# Antibody Fv design against a bacterial HIT domain-containing protein

Target sequence: MENRDCFYCSKDQALESLMIEITKLNVSTLYLNKDQTHKGRCIIAFDRHVRELFQLKQEERYYFIEDISNVAKVLDQLFHPDKINFAIYGDLVSHLHIHVVPKVKDSPEWGEAFVNSPKSKKYLSQKNYDDLIHEIKIGLKQGGILNGLT

Starting Fv, numbered sequentially along each chain: VH: EVQLVESGGGVVQPGRSLRLSCAASGFTFSDYYMHWVRQAPGKGPEWVAVISARFGITHSADSVKGRFTISRDNSFNTLYLQMNSLGPEDTAVYYCARPDDTRPGAGSPTLLAFWGQGTLVTVSS VL: QSVLTQPPSVSGAPGQRVTISCTGSSSNIGAGNGVHWYQQLPGRAPKLLIFDNNKRPSGVPDRFSGSKSGTSASLAITGLQTEDEAYYYCQSYDDDLKEVVFGGGTKVTVL

Modelled complex:
């Protein structure tokens, strides 16, 4: 189902200004957040335009959770965080998506919710984005998650 | 054809430093996470550290954290291990190892398909 | 201290079957992390023998097989041959330590 006002559906320049597509998953798409204030922060967007978790069919919910869990395992093994935080919002962008945020104990946000839209953002060079995406794809490939990666 | 050749081992006194190198060939070095694994005489292997392929993310075992630093130079296809504050418990054969990303397996550190022949580090008082 | 526990030795006559256990915990083998096995001949580096619990690389004879149940894994060698005399190590990943973990090794002796 397509919604022209949703940047996850249209995959327009608004989406490209915020995140970089890494790969398709079972029922969702993995993106690298351009603001890397939380190193390794990714977003997983459900492929079909739905607003809420409870609107998913049972099999869709199963594979959405598998997609989230598989990505989280890769980020855990790559970044070795102390914890991974997960957050589903949607106040401004209603298309179902989840933030996957590695956290370390030395962070000032330890014990609190991570700041969703930091005032001071941390962007990477294009080479560093490419390298980081490559690392994440290696982890997904080695875990047997990605078809067609060799 | 994958070849990993470690060097830089030797006999050192406790408290000293040593730098190991691993020359890699037969594969695209910058596509692979790389590991160091050590094996003390008469013991099983002990994982030491990993470095990611290009972004330079590293992780080390608690037993060496703060003393050992893994690094790499992708332009020279070389992996390094800087070992500081060495003690007798660090005496081992040190191997570099490459994962096999053509096989199913969990994440970057879990399947060590190719090993070098190792270099001996002896810390003697 | 090895995180994974293996018997220090097993023995068998040529043609017999031997098994090697590898006991872990809920944070490694029991977390669904794969188990890998290595053969190490004297004076040589370890060589991958079994990966992802029960899969064989090209060139490894089918008399080597692996299995996993719960928090434990097992390597079986059937039709034991004199060249099988070596040390065997299991390996997994520990989610809590965030480390690759090995067994202490098992010496297989061919009688």
């Amino acid at each position: 189902m397509e919604n022209r006002d949703c940047f996850y559906c249209s995959k327009d320049q608004a989406l490209e200004s915020l995140m970089i597509e890494i790969t398709k998953l079972n029922v969702s798409t993995l993106y690298l957040n351009k603001d890397q204030t939380h190193k390794g922060r990714c977003i997983i967007a459900f492929d079909r335009h739905v607003r809420e978790l409870f609107q998913l069919k049972q099999e869709e919910r199963y594979y959405f959770i598998e997609d989230i869990s598989n990505v989280a395992k890769v980020l855990d093994q790559l970044f070795h965080p102390d914890k991974i935080n997960f957050a589903i919002y949607g106040d401004l962008v209603s298309h179902l998506h989840i933030h996957v945020v590695p956290k370390v104990k030395d962070s000032p946000e330890w014990g609190e919710a991570f700041v969703n839209s930091p005032k001071s953002k941390k962007y990477l060079s294009q080479k560093n984005y490419d390298d980081l995406i490559h690392e994440i794809k290696i982890g997904l490939k080695q875990g047997g998650i990605l078809n067609g990666l060799t | 054809e994958v070849q990993l050749v470690e060097s830089g081992g030797g006999v050192v006194q406790p408290g000293r430093s040593l730098r190991l190198s691993c020359a890699a060939s037969g594969f695209t070095f910058s596509d692979y996470y790389m590991h160091w694994v050590r094996q003390a005489p008469g013991k099983g292997p002990e994982w030491v550290a990993v470095i990611s392929a290009r972004f330079g993310i590293t992780h080390s075992a608690d037993s060496v954290k703060g003393r050992f630093t893994i690094s790499r130079d992708n332009s020279f296809n070389t992996l390094y291990l800087q070992m500081n504050s060495l003690g007798p418990e660090d005496t081992a054969v040190y191997y570099c190892a490459r994962p096999d990303d053509t096989r199913p397996g969990a994440g970057s550190p879990t399947l060590l398909a190719f090993w070098g022949q190792g270099t001996l580090v002896t810390v003697s008082s | 201290q090895s995180v994974l526990t293996q018997p220090p030795s097993v023995s068998g006559a040529p043609g017999q079957r031997v098994t090697i256990s590898c006991t872990g915990s809920s944070s490694n083998i029991g977390a669904g992390n794969g188990v890998h096995w290595y053969q190490q001949l004297p004076g040589r580096a370890p060589k991958l023998l079994i990966f992802d619990n029960n899969k064989r690389p090209s060139g490894v004879p089918d008399r080597f097989s692996g299995s996993k149940s719960g928090t434990s894994a097992s390597l079986a060698i059937t039709g034991l041959q004199t060249e099988d005399e070596a040390y065997y190590y299991c390996q997994s990943y520990d989610d809590d330590l965030k480390e690759v973990v090995f067994g202490g090794g098992t010496k297989v002796t061919v009688l």

All structures and outcomes here are computed, with each effect inferred by comparing predicted interfaces rather than by measurement.

## CDR-H2 and its neighbours

The first mutant is VH V50→L/S52→F, in CDR-H2. V50 has no consistent target contact, while S52 lies against target E135 and hydrogen-bonds to it. Predicted affinity decreases sharply. The model cannot place this Fv with confidence. A phenyl ring cannot replace serine's hydrogen bond and may crowd the glutamate, though the larger leucine could also contribute.

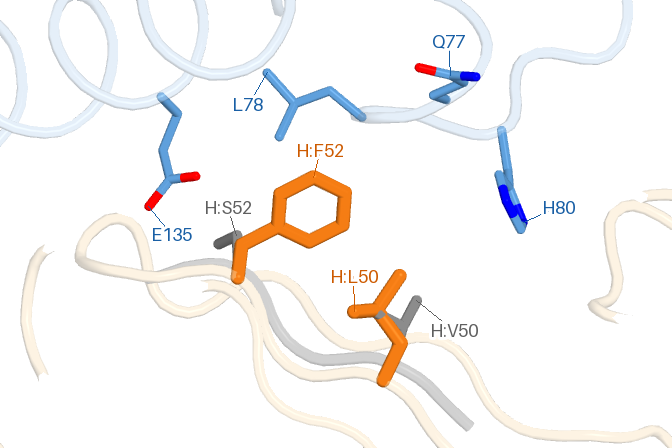
VH V50→L/S52→F near target Q77, L78, H80 and E135, with old side chains in gray, new ones in orange and target residues in blue. Here and below, any dashes link polar atoms that lie close in one sampled model; the text counts only contacts that most of the models share.

VH D31→F/G56→A alters a CDR-H1 aspartate that hydrogen-bonds to target H134 and a CDR-H2 glycine that grazes target E135. Computed binding goes down. F31 only skims H134 and I138, and A56 adds no real contact. VH S52 also stops packing against E135, and VL D95 ends up near the like-charged target D76. Trading a hydrogen bond for a loosely placed ring is one plausible cost.

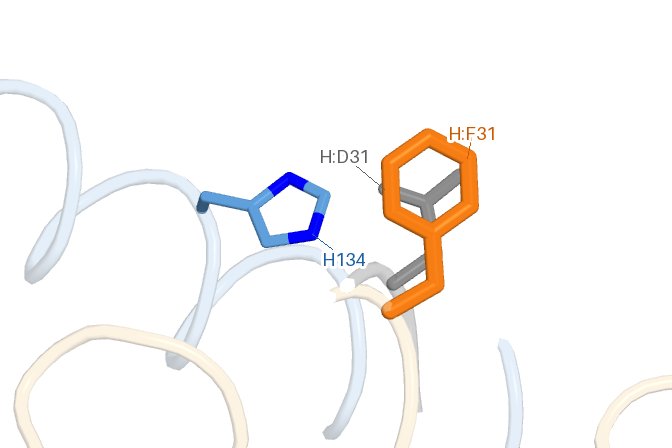
VH D31→F beside target H134.

In CDR-H2, VH I57 rests on target L78 and F79, and VH H59 on target H80. The mutant VH I57→V/H59→Y scores below the baseline. Y59 still meets H80, but V57 reaches only L78. Isoleucine's extra carbon may be needed to span this hydrophobic patch, although the tyrosine's effect cannot be separated out.

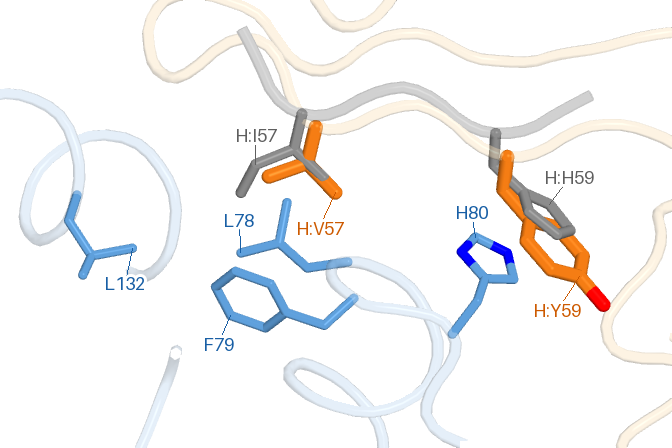
VH I57→V/H59→Y with target L78, F79, H80 and L132.

Next comes VH R54→S/A106→I. R54 lies along target D131 and H134 and makes a backbone hydrogen bond to E135, while A106, in CDR-H3, brushes target Q142. By the model, this mutant is much less likely to bind. The pose shifts, S54 keeps only the backbone bond, and I106 has just a glancing contact with target I145. Serine is probably too short to cover the helix surface as arginine does.

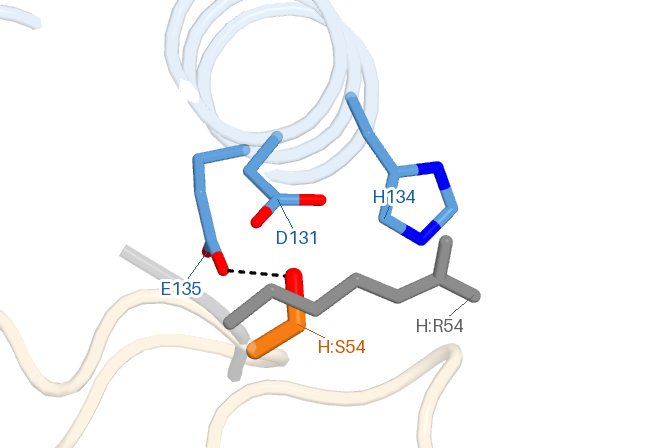
VH R54→S against target D131, H134 and E135.

VH H59→L/P99→K replaces the histidine on target H80 and a CDR-H3 proline at the fringe of target Q142. Computed binding falls steeply. No reliable pose emerges, so contacts cannot show why. Removing the ring beside H80 and bringing a positive charge into CDR-H3 are both candidates.

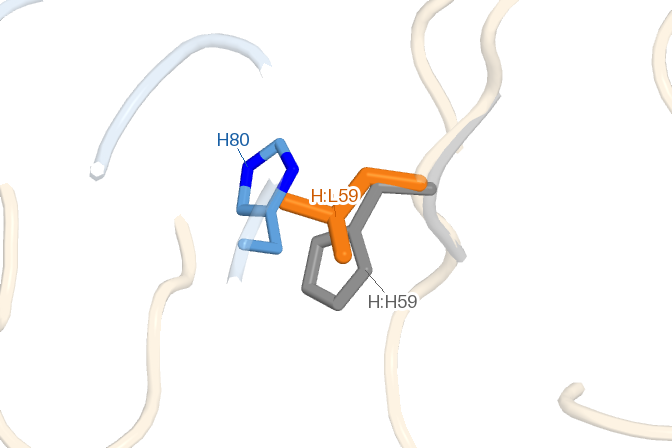
VH H59→L near target H80, with the mutant laid onto the earlier design's pose.

VH R54→F/F55→H changes two adjacent residues that both bond to target E135 through the backbone. R54 covers target D131 and H134, and F55 spreads across N128, D131, L132 and E135. The mutant scores far below the baseline, and its placement is uncertain. Phenylalanine lacks a positive charge to suit this acidic helix, and histidine offers L132 less hydrophobic surface, so either could be responsible.

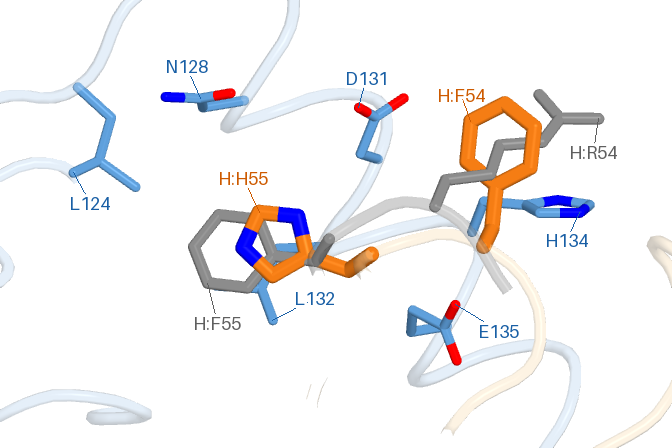
VH R54→F/F55→H with target L124, N128, D131, L132, H134 and E135.

The mutant VH A53→V/VL D95→S involves both chains. The A53 backbone hydrogen-bonds to target E135, and D95, in CDR-L3, forms a salt bridge with target K73. Predicted affinity decreases greatly, with no dependable pose. Serine cannot supply the charge that pairs with K73, and a branched valine may disturb the loop around E135.

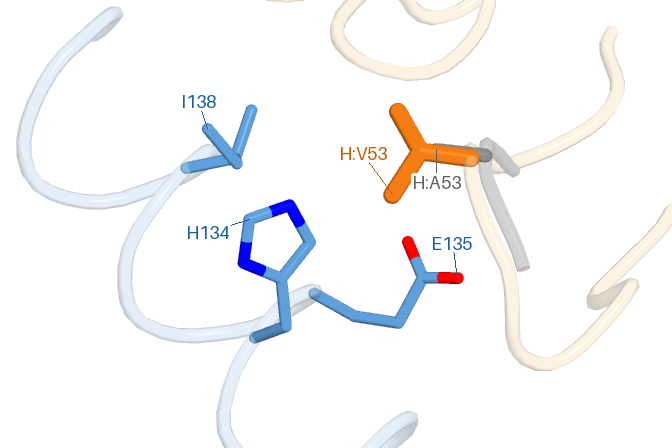
VH A53→V near target H134, E135 and I138.

## CDR-H3 alongside CDR-H1 and CDR-H2

VH Y33, in CDR-H1, sits against target I138 and hydrogen-bonds to the E135 backbone, whereas VH G105, in CDR-H3, makes no lasting contact. With VH Y33→W/G105→F, computed binding is essentially unchanged. W33 packs against target Q77, L78 and I138 and bonds to E135, while F105 merely skirts K141, G143, G144 and N147. The site at 33 appears to accept either polar aromatic ring.

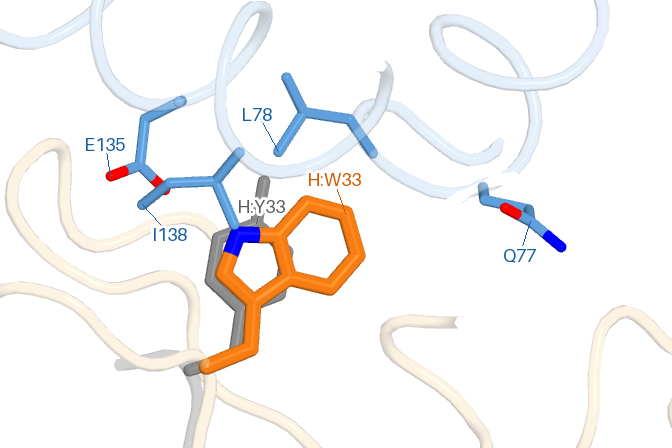
VH Y33→W among target Q77, L78, E135 and I138.

VH F55→Y/T110→N adds a hydroxyl to the ring lying on target N128, D131, L132 and E135, and replaces a CDR-H3 threonine that grazes target Q77. Predicted affinity increases, and this mutant becomes the baseline. Y55 keeps the same partners and backbone bond, and N110 is still only marginally in touch with Q77. The contacts do not explain the gain, though a hydroxyl may suit the ring's largely polar surroundings.

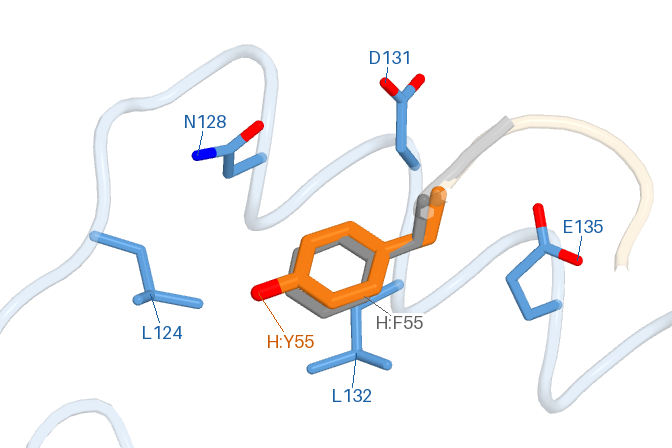
VH F55→Y with target L124, N128, D131, L132 and E135.

In VH D31→Y/D101→N, two aspartates are replaced. D31 hydrogen-bonds to target H134, while D101, in CDR-H3, packs against target K141 and Q142 and forms a salt bridge with K141. The mutant scores below the baseline. Y31 skims H134 and I138, N101 rests on I138, and VH R54 loses a hydrogen bond to H134. New contacts from VH Y55 to target L124 and from VL Y93 to target H80 apparently do not compensate. As with F31, an aromatic ring seems a poor substitute for a polar partner to H134.

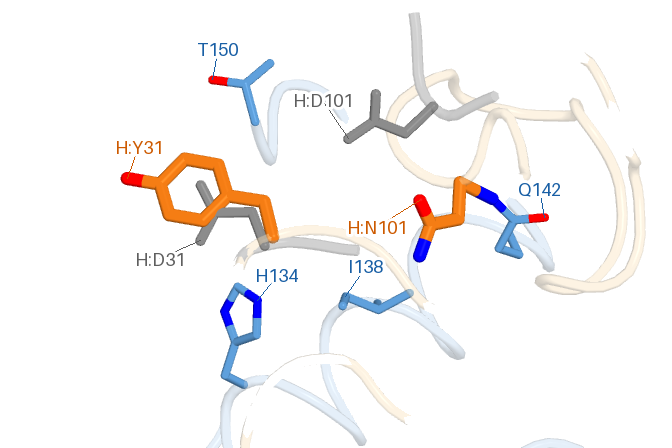
VH D31→Y/D101→N with target H134, I138, Q142 and T150, the old binder laid onto the new pose.

VH G56→F/D101→N again removes the charge paired with target K141, this time alongside a CDR-H2 glycine that has no stable contact in the baseline. Computed binding goes up, and both mutations are carried forward. N101 now packs against target Q142 and hydrogen-bonds to it, while F56 only brushes E135. Neither mutation can take sole credit, but the K141 salt bridge looks dispensable, which casts more suspicion on Y31 in the previous mutant.

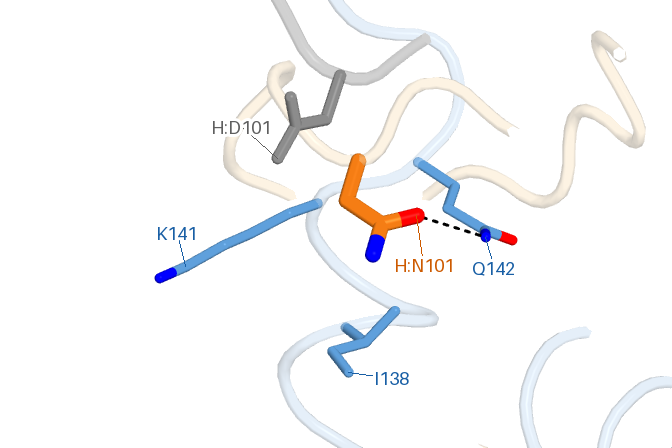
VH D101→N near target I138, K141 and Q142.

VH P99→E/A106→V changes two CDR-H3 residues that lightly touch target Q142. The result scores about level with the baseline, which stays in place. E99 packs against Q142 and hydrogen-bonds to it, V106 grazes K141 and Q142, and VH P109 loses its packing on Q142. One contact may simply offset the other.

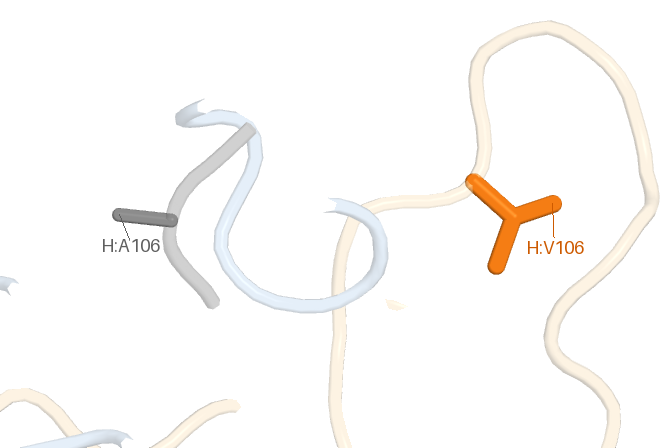
VH A106→V, with the old binder laid onto the new pose and no target residue close enough to draw.

The mutant VH Y33→W/R103→H starts from a tyrosine that now lies against target L78, E135 and I138 and bonds to the E135 backbone. R103, in CDR-H3, is in faint contact with target K141. Predicted affinity holds roughly steady, and neither mutation is kept. W33 again reaches Q77, L78 and I138 and bonds to E135, while H103 has no regular partner. The larger ring seems tolerated, with no evident advantage.

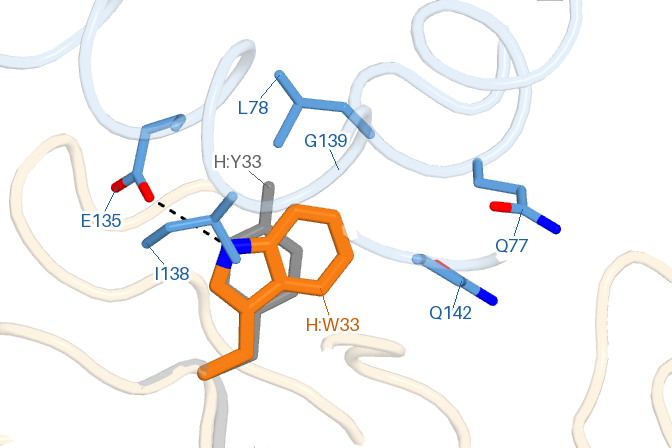
VH Y33→W with target Q77, L78, E135, I138, G139 and Q142.

VH P99→I/R103→T replaces CDR-H3 residues at the edges of target Q142 and K141, respectively. By the model, this mutant is more likely to bind, and it becomes the baseline. I99 just reaches target I138, T103 makes no consistent contact, and VH P109 no longer packs against Q142. These contacts do not account for the gain. A change in loop shape or less positive charge near K141 might, although replacing R103 brought no gain in the preceding mutant.

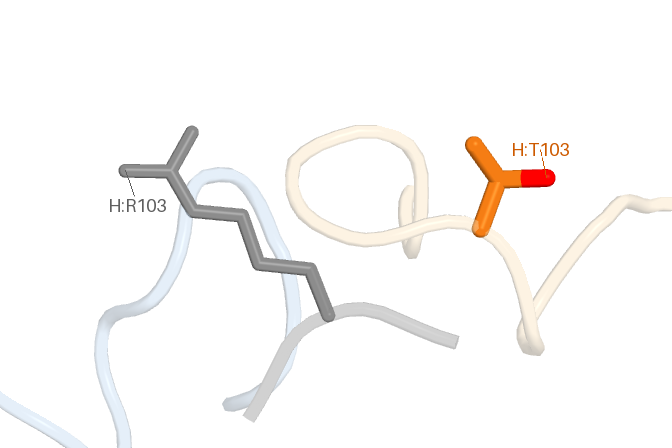
VH R103→T, with the old binder laid onto the new pose and no target residue near enough to show.

## CDR-H3 and CDR-L3

VH G107→E/VL K98→D introduces two acidic residues. G107 grazes target I138, K141 and Q142. K98, in CDR-L3, forms a salt bridge with target D76, lies against H80 and hydrogen-bonds to the P81 backbone. Computed binding drops heavily, and the model finds no trustworthy pose. An aspartate facing D76 would likely turn attraction into repulsion, though losing the flexible glycine may also matter.

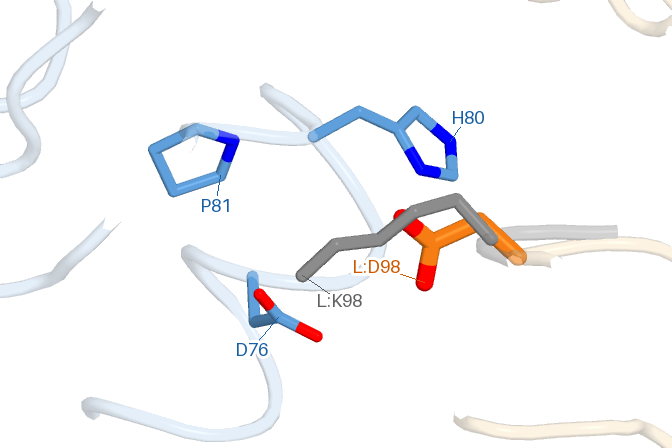
VL K98→D near target D76, H80 and P81.

## The interface as a whole

The best design carries VH F55→Y/G56→F/P99→I/D101→N/R103→T/T110→N, with VL unchanged. It scores far above the starting Fv, and its interface is predicted with confidence.

Final sequence: VH: EVQLVESGGGVVQPGRSLRLSCAASGFTFSDYYMHWVRQAPGKGPEWVAVISARYFITHSADSVKGRFTISRDNSFNTLYLQMNSLGPEDTAVYYCARIDNTTPGAGSPNLLAFWGQGTLVTVSS VL: QSVLTQPPSVSGAPGQRVTISCTGSSSNIGAGNGVHWYQQLPGRAPKLLIFDNNKRPSGVPDRFSGSKSGTSASLAITGLQTEDEAYYYCQSYDDDLKEVVFGGGTKVTVL

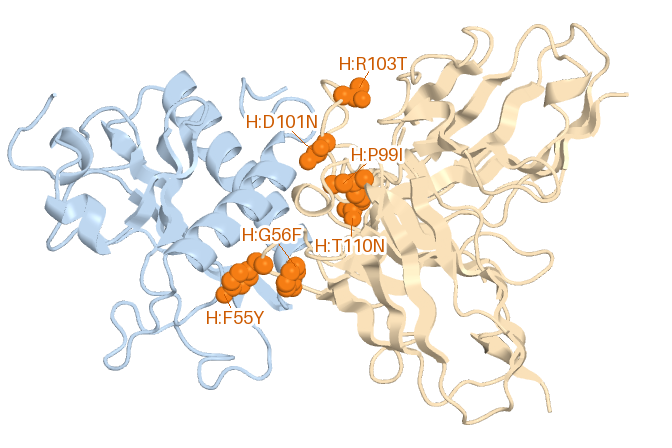
The whole final complex, with the target in pale blue, the binder in pale orange and side chains that differ from the start as orange spheres.

Because mutations were made in pairs, preferences at single positions are inferences. The predictions favor a binder built around target E135, held by the small hydroxyl side chain of VH S52 and the backbone of VH 53–55. They also favor a small residue at VH 53, arginine at 54 along target D131 and H134, and tyrosine at 55 over L132. Tyrosine or tryptophan at VH 33 covers target L78 and I138.

Along the target's other helix and adjoining loop, the favored arrangement puts VH I57 on L78 and F79, VH H59 on H80, and VH N110 and VL Y93 at Q77. VL N33 and D95 give target K73 polar and acidic partners, and VL K98 supplies a positive charge for target D76. CDR-H3 is more accommodating, with uncharged residues favored at VH 99, 101 and 103 and no apparent need for a salt bridge to target K141.

The predictions argue against bulk at VH 52 or 53, aromatic rings at VH 31, shorter side chains at VH 54 or 57, and removing or reversing the charges at VL 95 and 98.